# Side-chain replacements in a minibinder against a NifU N-terminal domain protein

The target was the NIF system FeS cluster assembly NifU N-terminal domain-containing protein from Holophagaceae.

Target sequence: MLPSSIGFRLVPGNFSPMKGADLHGRAQEGGCGHALDLWLKVEDGRVAAGSYTTDGCESFVICGSLVAHLVRGRTLQEAAAMDVEDVLEALGDGDDASYHSAELAVDALRDALANPWPAPGPRP

Starting binder: MNKFAEALRKAMEGMSLEERLAFLERVMREAGRFVRAIWEKYYPPGTDDLSPEDEALLERYSELVNEALIAYLEVKELLA

Here is the predicted structure of the unmutated complex.
């Protein structure tokens, strides 16, 4: 496993939709813009696994990967407390594109924590 | 299996490091767009179950993004 002190080098292979996820969130730029999706599996009140997808550029891929990775092991309350600063710290060398990308990833996380997925119960 | 890692490496033969970054950025963007286009057919909840064909495509192109990101970060480190 790569050291956690090397920001984007710690990006595991976590780009994927997650079948059977407990939580799912999405953030989009301006409605029709690029999207970032985040899936979480929850066990014993903690995030056991995270994955993401995005159709944005590499900065979205990097920030989505980092959020999906960094959230692991946190309680749901701790996950909700993650902010853009935490992501930028993990990156180690932020810029304007990184800030926007980090913001989108954090927004997707907050959406996931507020709106459980899949939808409760069977569909019609 | 790292068939995508081998394929990416072969595709980048002869490229400068800057050319490799641009190529890998394009791979990630295009593969990610493709994954979203497939997944969008099953979003929001309440649509049809994921077909085996679409599931295989999602898995294949998701792995491509993962491998392209790894390669991208390696090239960035060499340029640092």
């Amino acid at each position: 496993m790569l050291p956690s002190s090397i920001g984007f080098r710690l990006v595991p292979g976590n780009f994927s939709p997650m079948k059977g996820a407990d939580l799912h969130g999405r953030a989009q730029e301006g409605g029709c813009g690029h999207a970032l999706d985040l899936w979480l599996k929850v066990e014993d009140g903690r995030v056991a696994a995270g994955s993401y997808t995005t159709d944005g550029c590499e900065s979205f891929v990097i920030c989505g990967s980092l959020v999906a990775h960094l959230v692991r092991g946190r309680t749901l309350q701790e996950a909700a407390a993650m902010d853009v600063e935490d992501v930028l710290e993990a990156l180690g060398d932020g810029d304007d594109a990184s800030y926007h990308s980090a913001e989108l990833a954090v927004d997707a996380l907050r959406d996931a924590l507020a709106n459980p997925w899949p939808a409760p119960g069977p569909r019609p | 299996m790292n068939k995508f890692a081998e394929a990416l490496r072969k595709a980048m033969e002869g490229m400068s490091l800057e050319e490799r970054l641009a190529f890998l950025e394009r791979v990630m963007r295009e593969a990610g767009r493709f994954v979203r286009a497939i997944w969008e057919k099953y979003y929001p909840p309440g649509t049809d179950d994921l077909s085996p064909e679409d599931e295989a495509l999602l898995e294949r192109y998701s792995e491509l993004v993962n491998e392209a990101l790894i390669a991208y970060l390696e090239v960035k480190e060499l340029l640092a």

All structures and effects were predicted by computation, and none was measured experimentally.

(1) Met28→Asn + Glu40→Ala, when placed in the reference (the best binder so far, here the starting one), shifted predicted binding very unfavorably. In binder helix 2, Met28 had packed against target Glu58 and Val61, whereas Asn28 only hydrogen-bonded to Glu58. Ala40 lost the salt bridge to target Arg26. The binder also moved, and its Arg36 switched from target Asp55 to Asp37. Either the lost nonpolar packing or the lost charge pair could have been responsible.

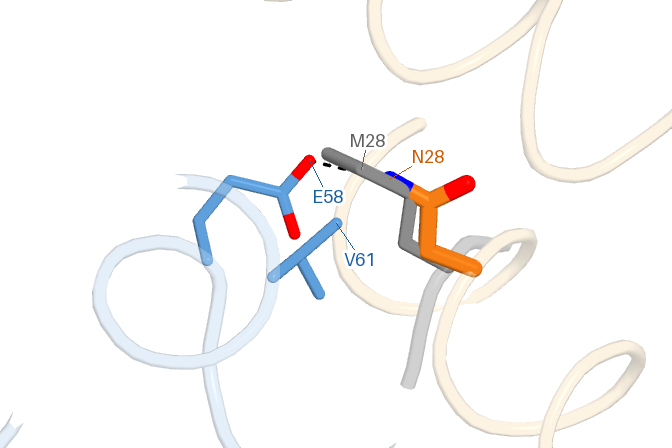
Met28→Asn beside target Glu58 and Val61, with the old side chain gray, the new one orange and target residues blue. Here and below, any dashes link polar atoms that lie close in one sampled model; some don't hold up in repeat predictions, and the text doesn't count them.

(2) The predicted effect on affinity of Trp39→Met + Glu40→Gln + Val65→Ile + Glu77→Asp was strongly detrimental. Met39 still touched target Pro17 and Trp39, and Ile65 still touched target Phe15. However, neutral Gln40 gave up the salt bridge to target Arg26, and the shorter Asp77 gave up that to target Arg9. These charge pairs were the clearest losses, although neither was tested alone.

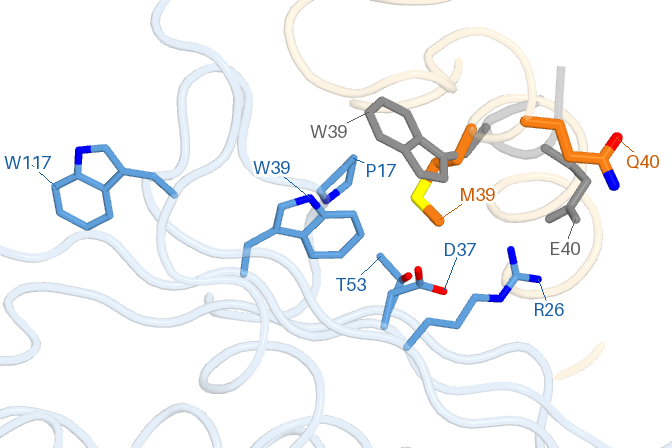
Trp39→Met and Glu40→Gln with target Pro17, Arg26 and Trp39.

(3) As for Arg33→Glu + Arg36→Phe + Thr47→Ala + Leu73→Phe, the binder was predicted to bind far worse. Phe36 packed against target Arg26, Ala35 and Asp55 but could not reproduce the arginine's salt bridge to Asp55, and Glu33 put a negative charge beside that same aspartate. Both probably suited this acidic spot poorly. Phe73 added contact with target Ile62, while loop position 47 stayed free of the target.

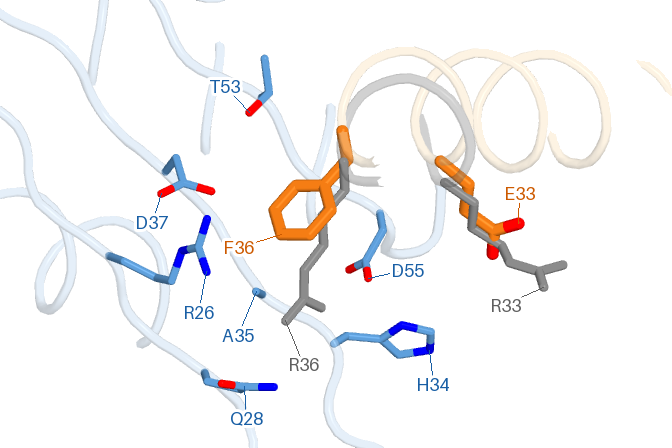
Arg36→Phe and Arg33→Glu with target Arg26, Ala35 and Asp55.

(4) Glu6→Arg + Trp39→Leu, introduced into the reference, shifted predicted binding favorably, and this mutant became the reference. Position 6, in helix 1, had no steady target contact before or after. Leu39 retained the tryptophan's contacts with target Pro17 and Trp39. The binder repositioned, with Pro45 reaching target His24 and Ile70 reaching target Val11, while Val35 left target Pro17 and Leu73 left target Phe8. A compact hydrophobic residue may have allowed a better fit, but a contribution from Arg6 could not be excluded.

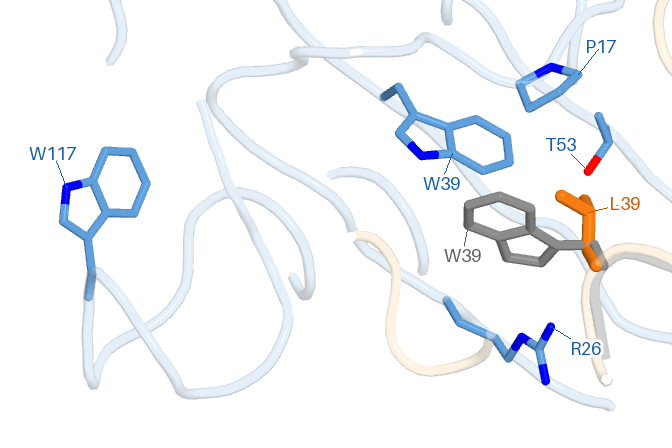
Trp39→Leu with target Pro17 and Trp39.

(5) The expected effect on affinity of Met28→Phe + Val35→Trp + Pro45→Phe + Val65→Tyr was severely detrimental. The complex could not be modelled reliably, so the new contacts were unknown. Binder Val35 and Val65 had both rested on target Phe15, Met28 on target Glu58 and Val61, and Pro45 on target His24. Four larger aromatic side chains plausibly overcrowded these sites.

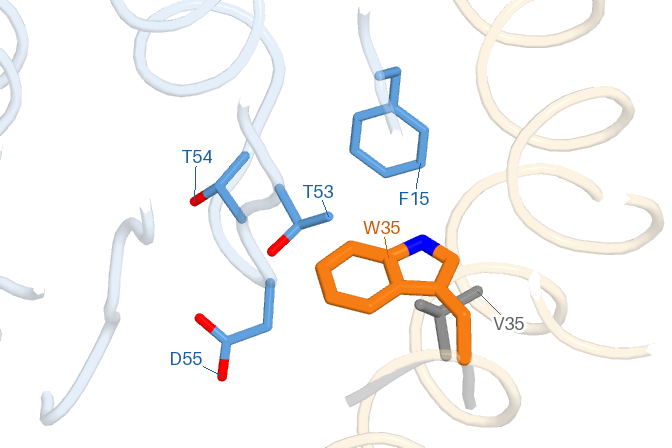
Val35→Trp with target Phe15 and Thr53.

(6) With Glu25→Ala + Arg33→Tyr + Gly46→Gln + Leu69→Met, the binder was predicted to bind about as well as before, and the reference was retained. Ala25 removed a like charge beside target Glu58, but Tyr33 only grazed target Asp55 and Gln46 made no steady contact. In helix 3, Met69 kept target Val61 and Ile62 and exchanged Val11 for Ser65. Small gains and losses may have cancelled.

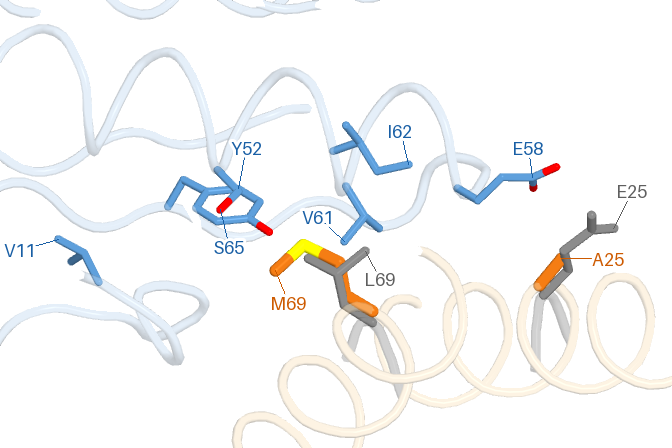
Leu69→Met and Glu25→Ala with target Glu58, Val61, Ile62 and Ser65.

(7) Gly32→Ser + Arg36→Ile + Gly46→Trp + Ser62→Arg, when placed in the reference, shifted modelled binding very unfavorably. Ser32 hydrogen-bonded to the backbone of target Thr54, Arg62 hydrogen-bonded to target Ser16, and Trp46 packed against target Asp37 and Trp39. Yet Ile36 lost the salt bridge to target Asp55, and the binder moved, separating its Val35, Leu39 and Tyr43 from target Thr53, Trp39 and Arg26, respectively. The added contacts apparently did not make up for this disruption.

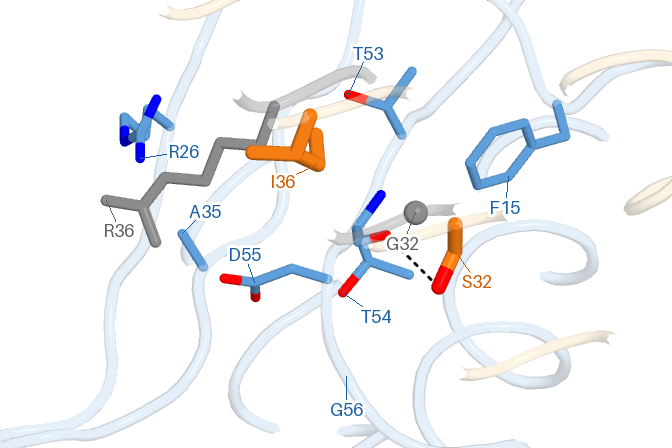
Arg36→Ile and Gly32→Ser with target Phe15, Thr54 and Asp55.

(8) From Gly46→Ser + Glu77→Leu, essentially no effect on affinity was expected, and neither was kept. Glu77 had no steady partner in this reference, so no salt bridge was sacrificed. Leu77 gained a contact with target Leu2, and Ser46 lost the glycine's marginal contact with target Arg123. Both positions appeared peripheral.

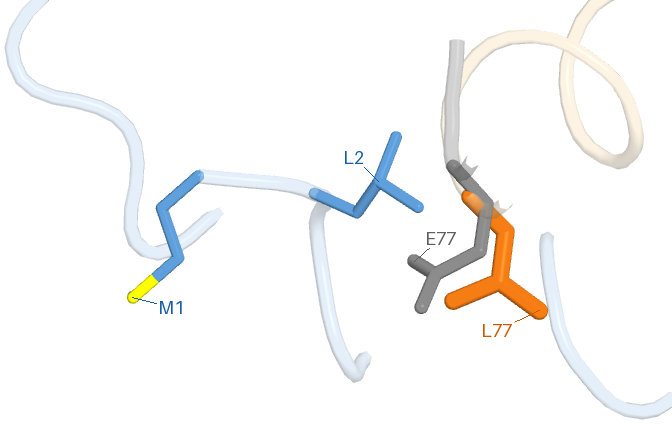
Glu77→Leu with target Met1 and Leu2.

(9) As for Glu25→Lys + Ala31→Asn + Phe34→Lys + Glu40→Asp, the binder was predicted to bind better, and this mutant became the reference. Lys25 turned the like-charge approach to target Glu58 into a salt bridge, while Asp40 preserved the bridge to target Arg26. Positions 31 and 34 had no steady target contact in either form. The charge reversal was the likeliest source of the gain, although it was not isolated.

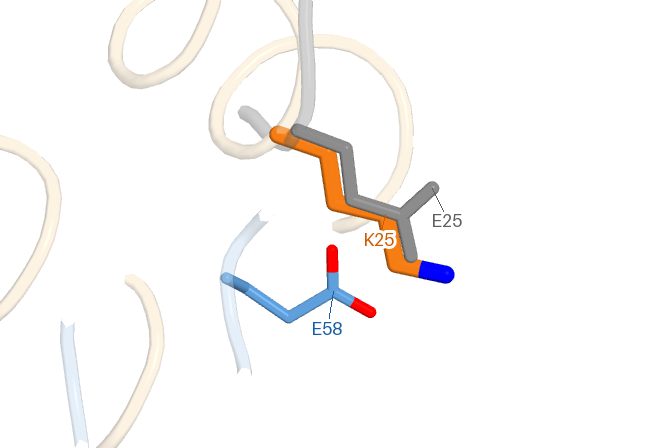
Glu25→Lys with target Glu58.

(10) Leu39→His + Asp40→Tyr, placed in the new reference, shifted predicted binding unfavorably. His39 kept target Pro17 and Trp39 as neighbors but brought a polar ring to a largely nonpolar patch. Tyr40 traded the salt bridge with target Arg26 for a hydrogen bond to target Asp37 and packing against Arg123, probably a poor exchange. Binder Arg36 also lost a hydrogen bond to the backbone of target Gly33.

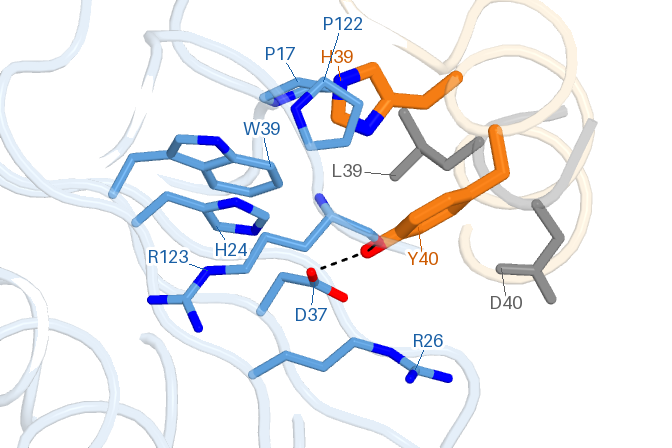
Leu39→His and Asp40→Tyr with target Pro17, Arg26, Asp37, Trp39 and Arg123.

(11) The computed effect on affinity of Met28→Arg + Leu39→His + Ile70→Val + Glu77→Gln was strongly detrimental. Arg28 hydrogen-bonded to the backbone of target Gly56 and kept Val61, but no longer packed against Glu58. His39 lost target Pro17, Val70 hardly reached target Pro12, and Gln77 lacked the salt bridge to target Arg9 present in this reference. Binder Asn66 also lost its hydrogen bond to target Asn14. The cost was probably spread over several sites.

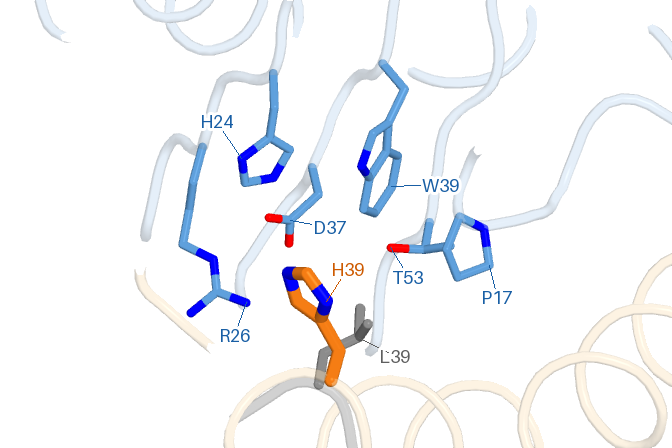
Leu39→His with target Pro17 and Trp39.

(12) With Arg36→Met + Asn66→Leu, the binder was expected to bind far worse. Met36 packed against target Ala35, Thr53, Thr54 and Asp55, but lost the salt bridge to Asp55 and the hydrogen bond to the Gly33 backbone. Leu66 still touched target Phe15 but could not make the asparagine's hydrogen bonds to the Asn14 and Phe15 backbone. At these polar sites, hydrophobic side chains of similar size seemed to be poor substitutes.

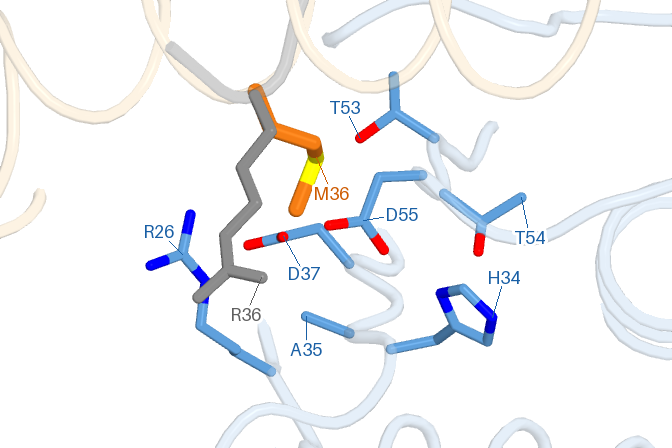
Arg36→Met with target Ala35, Thr53, Thr54 and Asp55.

(13) Leu73→Phe + Glu77→Pro, when placed in the reference, left predicted binding about where it was and was not retained. Phe73 lay against target Val11 and Ile62, whereas the leucine had touched Ile6. Pro77 lost the salt bridge to target Arg9, but binder Tyr72 gained a hydrogen bond and Lys76 a salt bridge to target Asp96. The end of helix 3 thus appeared able to use alternative partners.

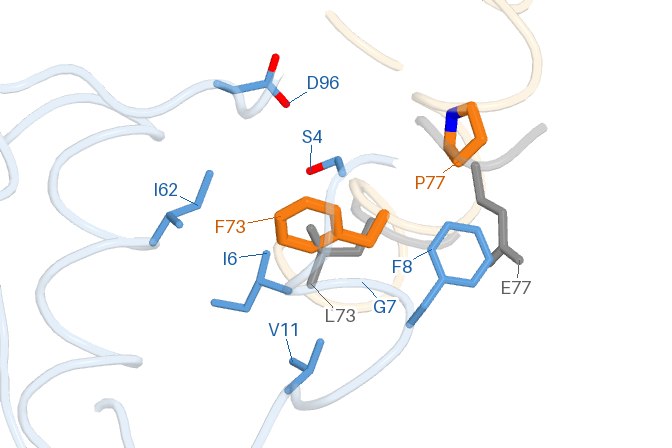
Leu73→Phe and Glu77→Pro with target Ile6, Val11, Ile62 and Asp96.

(14) The predicted effect on affinity of Arg33→Gln + Ala37→Lys was negligible, and the reference stood. Arg33 had only brushed target Asp55, and Gln33 packed against it, while position 37 had no steady contact either way. A positive charge at position 33 therefore seemed dispensable.

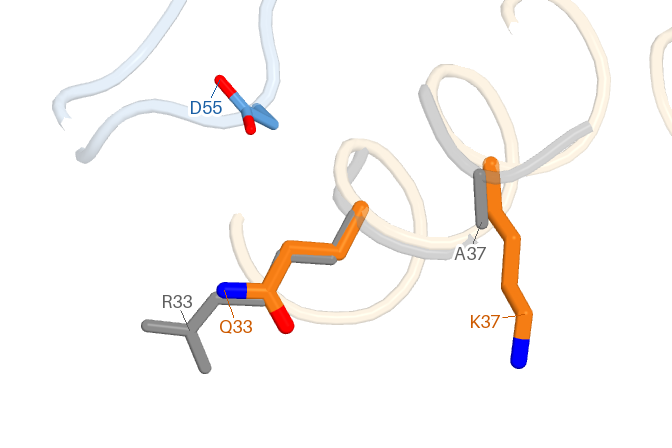
Arg33→Gln and Ala37→Lys with target Asp55.

(15) As for Glu55→Gln + Asn66→Tyr, the binder was predicted to bind far worse. Gln55 lost the salt bridge to target Lys19. Tyr66 lay against target Val11 and Pro12, abandoning the packing against Gly13 and Phe15 and the hydrogen bonds to the Asn14 and Phe15 backbone. Together with mutant 12, this suggested that the target loop was best met by a small hydrogen-bonding amide.

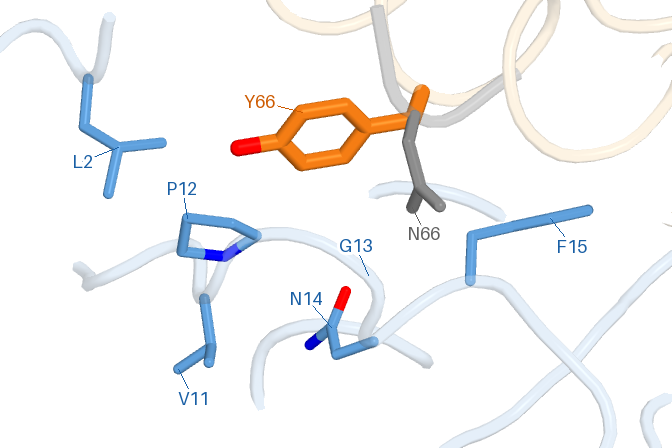
Asn66→Tyr with target Val11, Pro12, Gly13, Asn14 and Phe15.

(16) Lys25→Glu + Gly32→Glu + Arg33→Ile + Leu69→Phe, introduced into the reference, shifted modelled binding unfavorably. Glu25 restored the like charge beside target Glu58. Glu32 packed against target Phe15 and Thr54, where glycine had needed little room, Ile33 stayed marginal to target Asp55, and Phe69 added target Ile62. Binder Met28 lost target Glu58, and Asn66 lost its bond to target Asn14. The outcome fitted a preference for lysine at position 25, though crowding may have contributed.

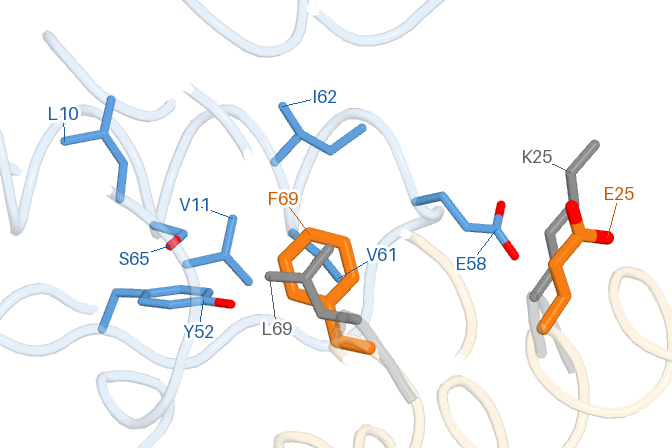
Leu69→Phe and Lys25→Glu with target Glu58, Val61 and Ile62.

(17) From Arg29→Lys + Leu58→Gln, no appreciable effect on affinity was expected, and neither was carried forward. Lys29 hydrogen-bonded to target His34 in place of the arginine's packing against Cys57, and Gln58 kept the leucine's contact with target Pro17. The salt bridge from binder Glu55 to target Lys19 disappeared without evident cost, which pointed to Asn66 as the more important loss in mutant 15.

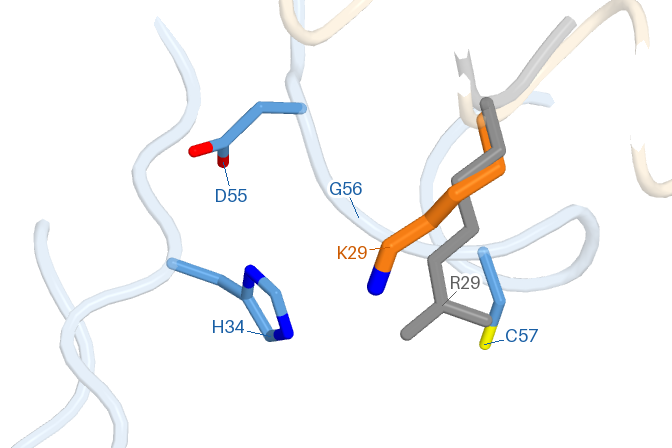
Arg29→Lys with target His34 and Cys57.

(18) With Asp40→Tyr + Ser62→Phe, the binder was predicted to bind far worse. Tyr40 packed against and hydrogen-bonded to target Arg26 and Asp37, but offered no salt bridge. Phe62 spread from target Phe15 onto Ser16 and Pro17, while binder Arg36, Leu39 and Glu55 lost target Ala35, Trp39 and Lys19, respectively. The drop exceeded that of mutant 10, which also carried Tyr40, suggesting that bulk at position 62 interfered with neighboring contacts.

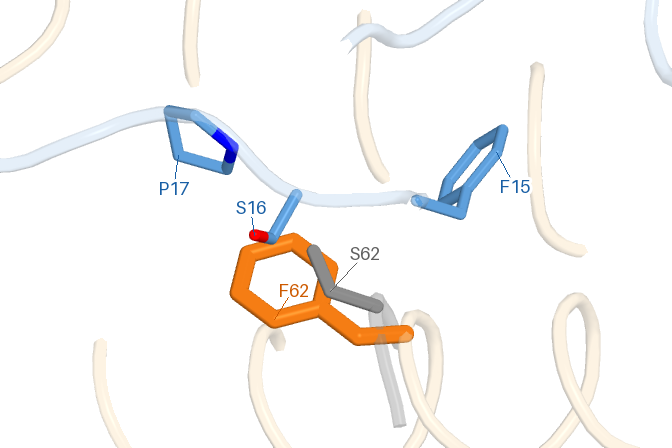
Ser62→Phe with target Phe15, Ser16 and Pro17.

(19) Arg29→Leu + Arg36→Tyr + Leu39→Ala + Glu77→Asp, when placed in the reference, shifted predicted binding unfavorably. Tyr36 packed against target Arg26, Ala35 and Asp55 but lost the arginine's salt bridge and backbone hydrogen bond. Ala39 appeared too short to reach target Pro17 and Trp39, Asp77 lost target Arg9, and Leu29 touched target Gly56 instead of Cys57. The binder also moved, and the losses at positions 36 and 39 probably mattered most.

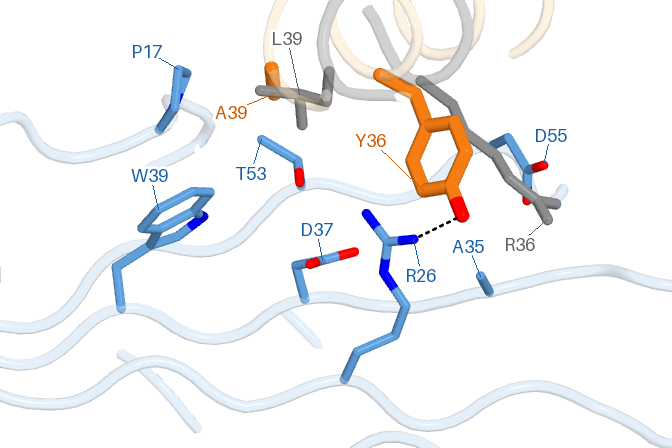
Arg36→Tyr and Leu39→Ala with target Pro17, Arg26, Ala35, Trp39 and Asp55.

The best design was mutant 9, which differed from the start by Glu6→Arg + Glu25→Lys + Ala31→Asn + Phe34→Lys + Trp39→Leu + Glu40→Asp. It was predicted to bind far better than the starting binder, and its interface was modelled with confidence.

Final binder: MNKFARALRKAMEGMSLEERLAFLKRVMRENGRKVRAILDKYYPPGTDDLSPEDEALLERYSELVNEALIAYLEVKELLA

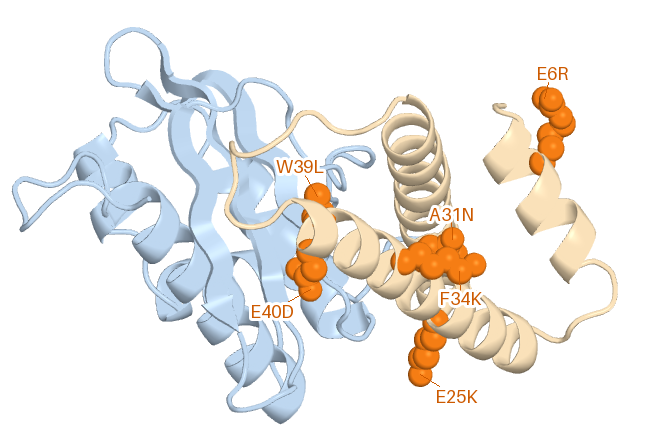
The whole final complex, with the target pale blue, the binder pale orange and side chains that differ from the start as orange spheres.

Because replacements were always made in groups, the preferences at single positions were inferences. The predictions favored complementary charges along binder helix 2: Lys25 against target Glu58, Arg36 against target Asp55, and an acid at position 40 against target Arg26. In helix 3 they favored Asn66, hydrogen-bonded to the backbone of target Asn14 and Phe15. Around these polar contacts they favored hydrophobic side chains of moderate size, with Met28 on target Val61 and Glu58, Leu39 on target Pro17 and Trp39, and Val35 and Val65 on target Phe15. Binder positions 29, 33, 37, 46, 58, 69, 73 and 77 accepted at least some variation.

The predictions disfavored an acid at binder position 25, removal of the charge at 36 or 40, loss of the amide at 66, polar residues at 28, histidine or alanine at 39, and added bulk at 32, 35, 62 or 65 around target Phe15. Extra packing generally did not compensate for losing the central salt bridges or backbone hydrogen bonds.